A nanobody against a Bacteroidota COQ10 START domain protein

A tryptophan ends the target chain, placing a large aromatic ring just beyond a helix rich in charged residues. The target is a coenzyme Q-binding protein COQ10 START domain-containing protein from Bacteroidota, and the binder is a 125-residue nanobody, numbered sequentially. All structures and outcomes here came from computer prediction, with nothing measured in an assay.

Target: MSQFFYQCTVGLPVDTIDLYQWLTSLSEADYQRFSSGHRAIGLCRTEDGEGMINVESIGGNLLVQHYTIVQKDRTALKLVSPRTDAYLFHLLKMKVGVEWRMSIRYRDEESCLFTCEIGVSYPNELLAMASRFVAGPYFISRHLNEEAPRFAQDIERKFRNW

Starting nanobody: QVQLQESGGGLVQAGGSLRLSCAASGRIFSIIKMGWFRKAPGKEREFVAAIFWRSGYSYYADSVKGRFAFSRDNAKNTVYLQMNSLKPEDTAVYYCVANAFGSYYTNRSDNVLYWGQGTQVTVSS

Predicted starting complex, target first:
């Protein structure tokens, strides 16, 4: 499984934020503002509980993640999509596994540390090597570095007002 | 639109207790958190307590920690503030507040604050 991380400071006390509330309150317009590749987001029910479908483009490939939300804590989220649809150059369909984690933890009385993590798994080693050959990890990392700071900014804006 | 209706205010002697209620109606699905603010004569409006709508996690101003407790009745879309060990300095108009995400306007997705009309709490010595 390939792992990708982003981390930054959010200028709010950790006890004033609810990540689960933030995630499940995102509009499609919010989602689209976080990255030029973001197309659609929606809450759903799966056989395994509360879920979310995300549609996005990364490096010219369209992905449809079928997340189940497996950790729904105020300070920590984990979403898993073991059978993500990936459309390579809008032609070839394959399945990839995706994990999406977000967390906040105490930094000081006025701020917290936000971490966003993406894990990707391929069906076999040949496809994993092919992904590395076409710079797949670079495009995933670039996408994370685009979207994750915008998550943090949106969290700060939405939870700051009283 | 979210509408808030407070109740439970009144007159109580120092050391006594009151329970404030705030019933929410309208676009309740948009609520991020509920809170209480208070305004005493000659003072600025101050934060008292908040509760997150989905998680139920609550947090408090230092002046009321250990004395006030927040709770929520999901079936009634109502939040409660149990106020114990009341002091004369707790005398104020208490306002219920909802912080809710706004409409899908293209330029902004700003949160909106909805305020109740207030309920008087008076603590006599």
């Amino acid at each position: 499984m390939s792992q990708f991380f982003y981390q930054c400071t959010v200028g709010l006390p950790v006890d004033t934020i609810d990540l689960y509330q933030w995630l499940t309150s995102l509009s499609e317009a919010d989602y689209q503002r976080f990255s030029s590749g973001h197309r659609a987001i929606g809450l759903c029910r799966t056989e395994d509980g509360e879920g979310m479908i995300n549609v996005e483009s990364i490096g010219g490939n369209l992905l449809v993640q079928h997340y189940t939300i497996v950790q729904k804590d105020r300070t920590a989220l984990k979403l898993v999509s073991p059978r993500t649809d990936a459309y390579l150059f809008h032609l070839l369909k394959m399945k990839v596994g995706v994990e999406w984690r977000m967390s906040i933890r105490y930094r000081d009385e006025e701020s917290c540390l936000f971490t966003c993590e993406i894990g990707v798994s391929y069906p076999n080693e040949l496809l994993a090597m092919a992904s590395r050959f076409v710079a797949g990890p670079y495009f995933i990392s670039r996408h994370l570095n685009e979207e994750a700071p915008r998550f943090a900014q949106d969290i700060e804006r939405k939870f700051r007002n009283w | 639109q979210v509408q808030l209706q407070e109740s439970g205010g009144g007159l109580v002697q120092a050391g006594g207790s009151l329970r404030l209620s705030c019933a929410a109606s309208g676009r309740i699905f948009s609520i991020i958190k509920m809170g209480w603010f208070r305004k005493a004569p000659g003072k600025e409006r101050e934060f008292v307590a908040a509760i997150f709508w989905r998680s139920g996690y609550s947090y408090y101003a230092d002046s009321v920690k250990g004395r006030f407790a927040f709770s929520r009745d999901n079936a009634k879309n109502t939040v409660y503030l149990q106020m114990n060990s009341l002091k004369p300095e707790d005398t104020a108009v208490y306002y219920c507040v909802a912080n809710a995400f706004g409409s899908y306007y293209t330029n902004r997705s700003d949160n909106v604050l909805y305020w109740g009309q207030g309920t008087q709490v008076t603590v006599s010595s």

In the starting model, framework residues and all three CDR loops surrounded that tryptophan, target W162. CDR2 also covered the target stretch from D15 to T24, along with R74, while CDR3 reached target D30, R33, R157 and K158.

The first variant, Y105S and N111P in CDR3, was predicted to improve binding. Position 105 made no lasting contact with either side chain. N111 had hydrogen-bonded to the backbone of target K158, whereas proline packed against K158 and made a backbone hydrogen bond to target N161. Proline may have stiffened the loop usefully, though neither substitution was tested alone. Both were carried forward.

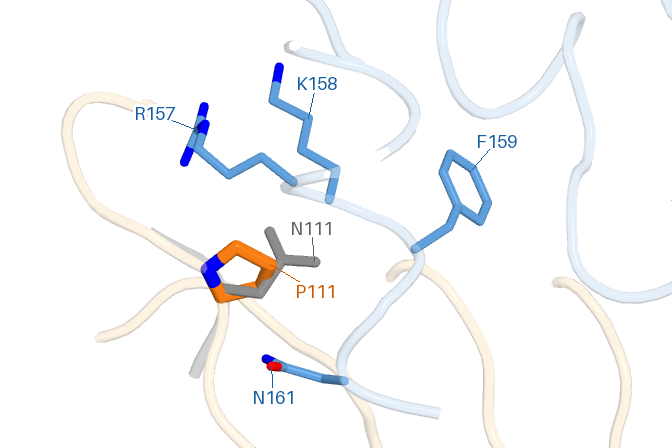
N111P near target K158 and N161, with the old side chain gray, the new one orange and target residues blue. These views use one predicted model apiece and draw its polar contacts as dashes; the description keeps to bonds found in a majority of the models.

S109M, also in CDR3, was computed to be unfavorable. The serine's backbone hydrogen bond to target R157 disappeared, as did the bond from binder P111 to N161. Methionine only grazed target S27, D30, R157 and K158, apparently offering little in return.

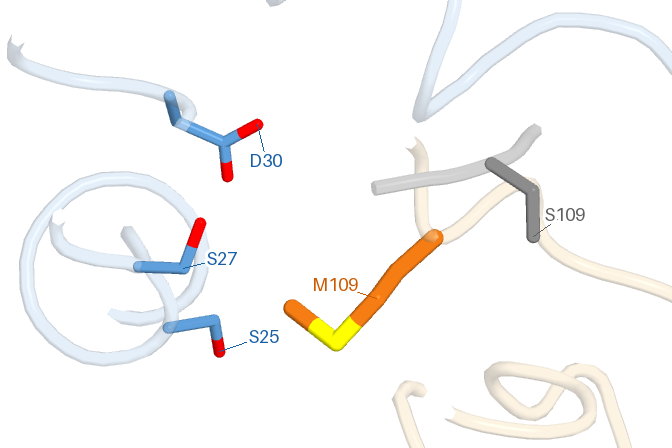
S109M beside target S25, S27 and D30.

Combining F52L in CDR2 with N99L in CDR3 was predicted to be strongly deleterious. F52 had lain against target T16, I17, D18, R74 and F159, while N99 hydrogen-bonded to K158 and N161 and touched W162. Leucine cannot reproduce asparagine's side-chain bonds, but with no reliable binding pose, the cause remained uncertain.

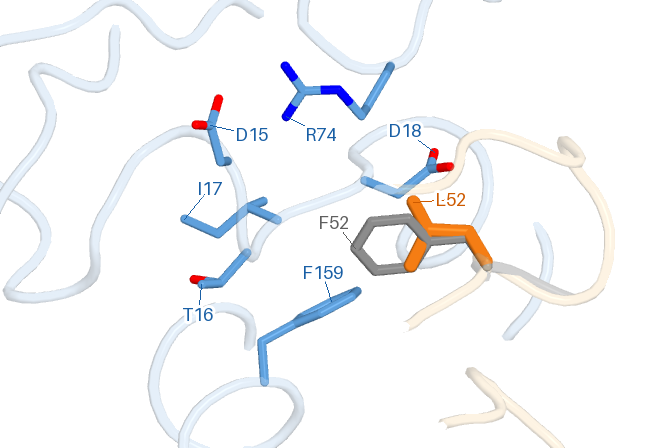
F52L, overlaid on the earlier design's pose, among target T16, I17, D18, R74 and F159.

With Y57L in CDR2 and D110E in CDR3, the nanobody was expected to be a weaker binder. Leucine still packed against target R74, and glutamate preserved the salt bridge to target R157, so the contacts did not explain the decline.

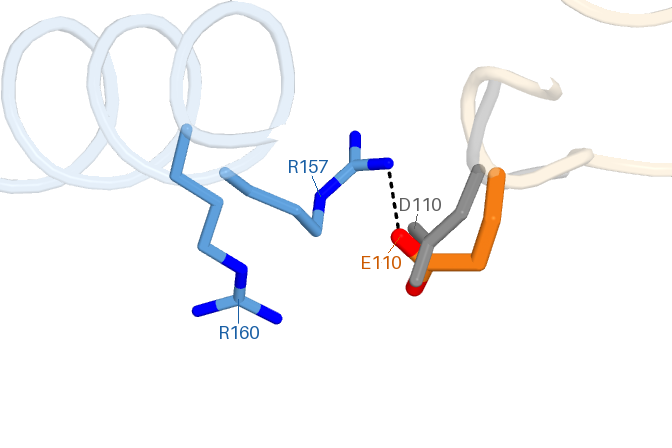
D110E near target R157 and R160.

R54T in CDR2 plus R108D in CDR3 was predicted to impair binding. Threonine kept the backbone hydrogen bond to target Q21 and added contacts with Q21 and Y20, but lost arginine's reach to T24. Position 108, previously without a persistent partner, merely brushed target R33. Binder I32 also slipped off Q21.

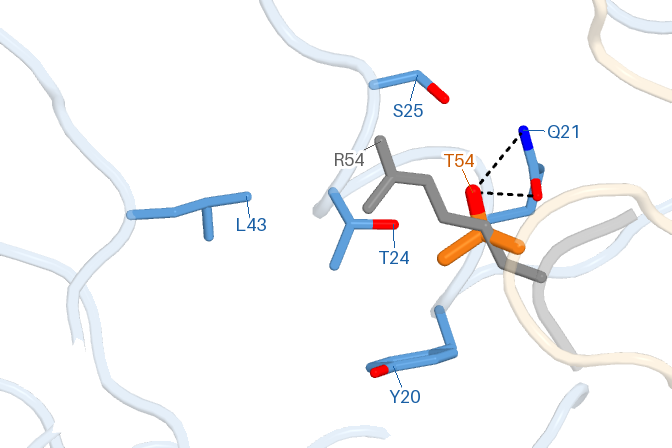
R54T with target Y20, Q21 and T24.

G35D in CDR1 together with S55I in CDR2 was computed to be highly unfavorable, and no dependable pose emerged. G35 had sat at the edge of target W162, where a carboxylate might be crowded and poorly solvated. Isoleucine removed the hydroxyl available for hydrogen bonding to target D18. Either substitution could have been responsible.

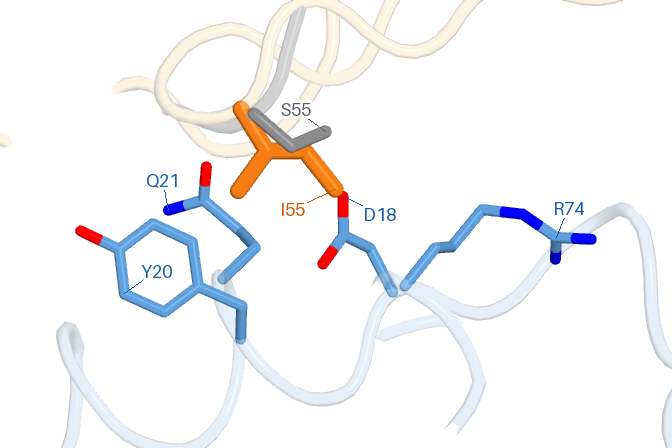
S55I, overlaid on the earlier design's pose, near target D18, Y20 and Q21.

K33I in CDR1 and A50K in CDR2 were together expected to give a much weaker binder. Both original residues had packed against target W162, and K33 also hydrogen-bonded to its backbone. The variant could not be placed confidently. Removing that donor while putting a long, charged chain in alanine's space plausibly spoiled the tryptophan's pocket.

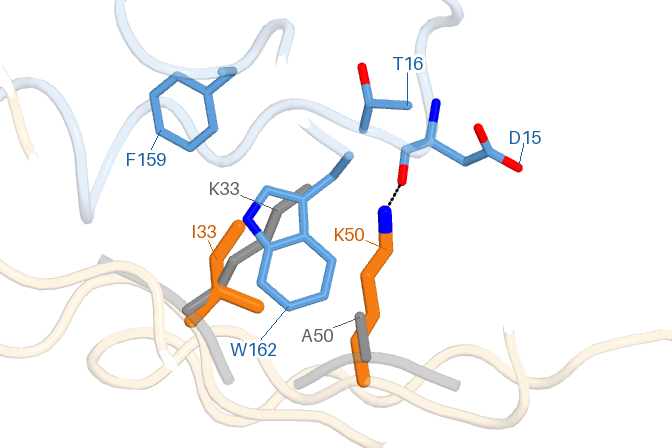
K33I and A50K around target F159 and W162.

The combination of R54K and S55A in CDR2 with D110G in CDR3 was predicted to be neutral. Lysine retained the backbone bond to target Q21 and the contact with T24. Alanine gave up D18 but engaged Y20 and Q21, and glycine lost the R157 salt bridge. New contacts with Q21 may have offset the losses. The best design so far stayed unchanged.

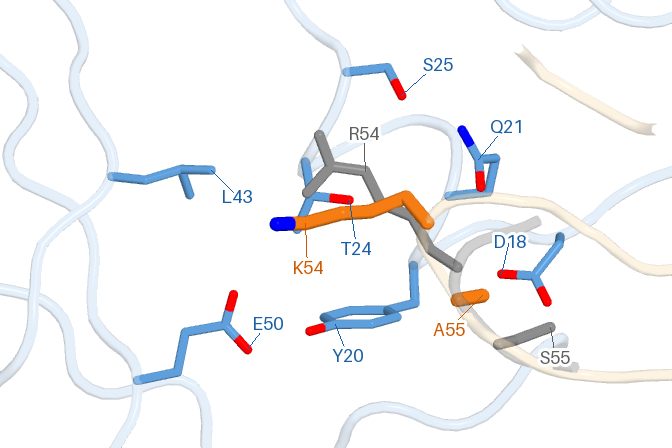
R54K and S55A near target D18, Y20, Q21 and T24.

Within CDR3, N99T and S109V were predicted to impair binding severely. Threonine hydrogen-bonded to target W162 but lost asparagine's bonds to K158 and N161. Valine, like methionine earlier, lacked the backbone bond to R157 and only skimmed its neighbors. Both sites thus lost polar links to the target's last helix or tail.

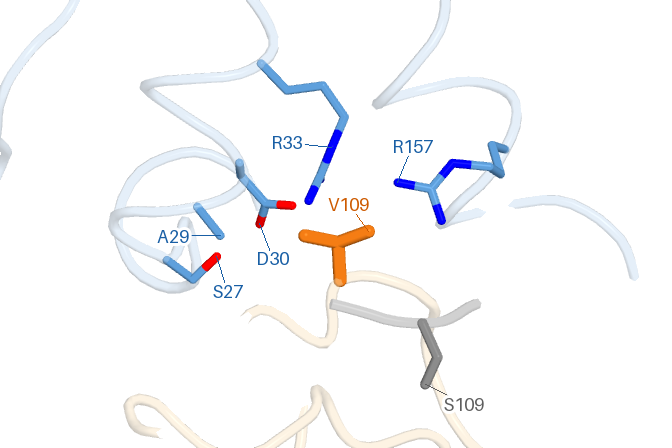
S109V among target S27, D30, R33 and R157.

V112M in CDR3 was computed to be unfavorable. Valine had made only a glancing contact with target N161, and methionine had no consistent partner. Since hydrogen bonds appeared elsewhere, the contacts left this result unexplained.

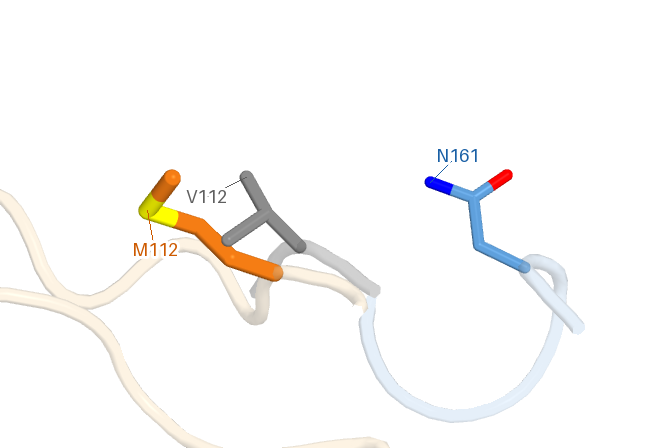
V112M near target N161.

The CDR3 substitutions F101L, Y104D and D110E were predicted to be strongly beneficial. Leucine still packed against target K158, glutamate still paired with R157, and position 104 remained out of steady contact. The gains came nearby, where binder T106 hydrogen-bonded to target R33 and binder R108 packed against it. The loop may have settled differently, though no single substitution could be credited. All three joined the best design so far.

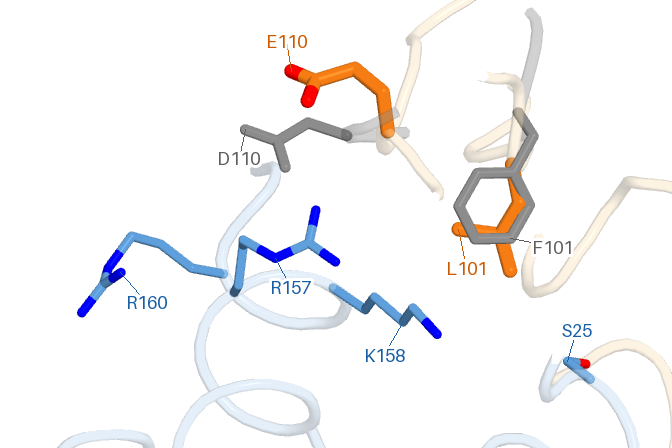
F101L and D110E with target R157, K158 and R160.

F52L, this time alone, was predicted to improve binding and was kept. The smaller CDR2 side chain released target I17 and D18 but held T16, R74 and F159. Binder K33 gained packing and a hydrogen bond with F159, and binder S55 gained a backbone bond to D18, suggesting that leucine let its neighbors fit closer. This cast suspicion on N99L in the earlier pairing, although the background had since changed.

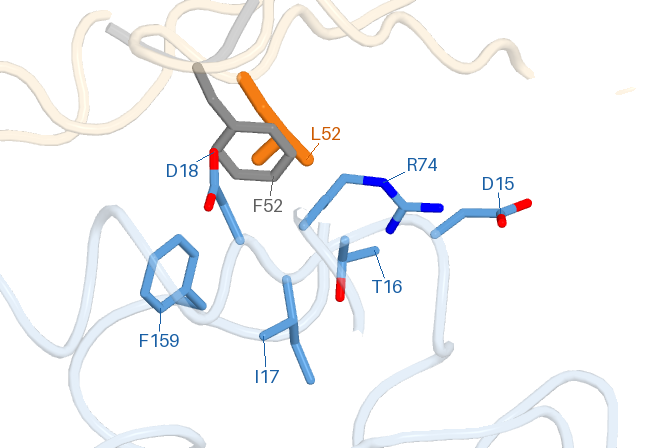
F52L among target T16, I17, D18, R74 and F159.

A variant carrying V97K and N99W in CDR3 was expected to be a far weaker binder. Lysine stayed against target W162 and bonded to its backbone. The new tryptophan packed on K158 and F159 but lost asparagine's hydrogen bond to K158 and its contacts with R160 and W162. Binder F47 also left W162, as though the added bulk had distorted the pocket.

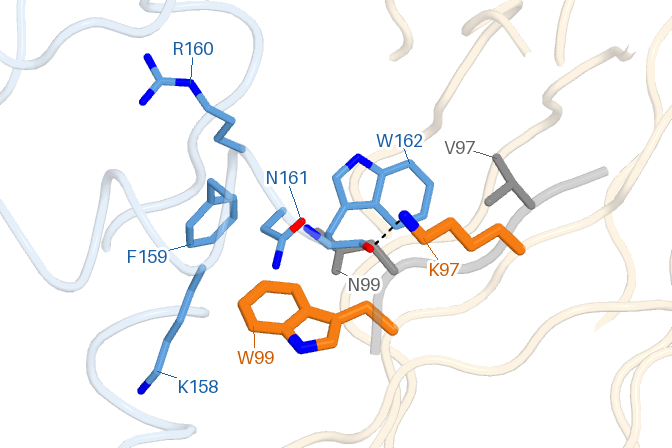
V97K and N99W near target K158, F159, R160 and W162.

R54P in CDR2 was computed to be very unfavorable. Proline still touched target Y20 and Q21, but the backbone hydrogen bond to Q21, which threonine and lysine had both preserved, was gone. Proline has no amide hydrogen and restricts loop shape, and either property could explain this. Binder K33 and L52 also lost their packing on F159.

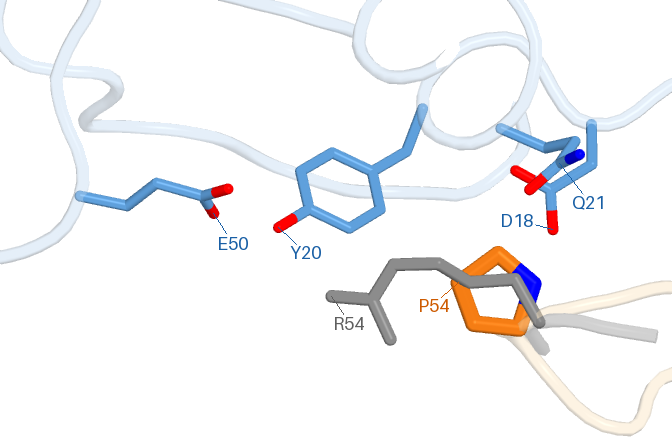
R54P beside target D18, Y20 and Q21.

Y59F in CDR2, with L101T and L113D in CDR3, was predicted to be markedly deleterious. Without its hydroxyl, residue 59 lost its hydrogen bond to the backbone of target W162 and touched only T16. Threonine no longer reached K158. Aspartate hydrogen-bonded to W162 but lost leucine's packing on R160. The penalty may have been shared among them.

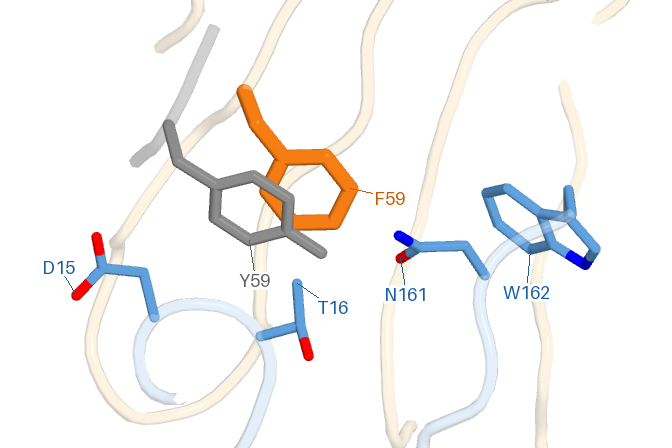
Y59F with target D15, T16 and W162.

S109Y in CDR3 was predicted to leave binding about the same, and it was not kept. Tyrosine lost the serine's side-chain bond to target D30 but packed against S25, L26 and S27 and retained backbone bonds to D30 and R157. Methionine and valine had lacked that R157 bond in an earlier background, suggesting that backbone placement mattered more here than size.

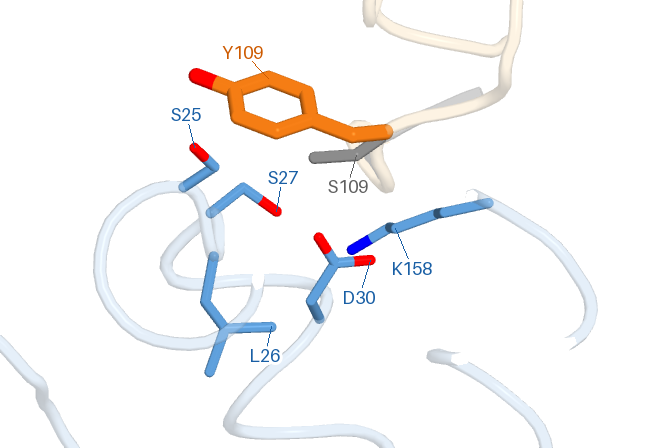
S109Y near target S25, L26, S27 and D30.

The best design overall carried F52L, F101L, Y104D, Y105S, D110E and N111P. It had a confidently modelled interface and was expected to be a much stronger binder than the starting nanobody.

Final nanobody: QVQLQESGGGLVQAGGSLRLSCAASGRIFSIIKMGWFRKAPGKEREFVAAILWRSGYSYYADSVKGRFAFSRDNAKNTVYLQMNSLKPEDTAVYYCVANALGSDSTNRSEPVLYWGQGTQVTVSS

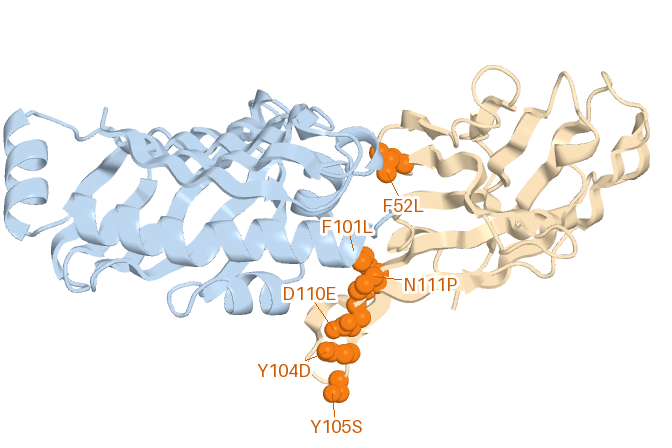
The final complex, with the target pale blue, the binder pale orange and side chains that differ from the start as orange spheres.

The predictions favor enclosing target W162 with nonpolar binder residues F37, F47, A50, V97 and L113, while K33, Y59 and N99 hydrogen-bond to the backbone of the target's final residues. Variants that put new charges around this pocket or replaced N99 all fared badly, though each carried several substitutions.

In CDR2, the models favor leucine at 52 against target T16, R74 and F159, a small residue at 55 near D18, and arginine or lysine at 54, with proline to be avoided there. In CDR3, they favor the combination of leucine at 101 and proline at 111 against target K158, glutamate at 110 facing R157, and T106 bonding to R33, although the salt bridge could be lost in a neutral variant. Position 109 suits serine or tyrosine, which kept the backbone bonded to R157, while methionine there or at 112 is best avoided.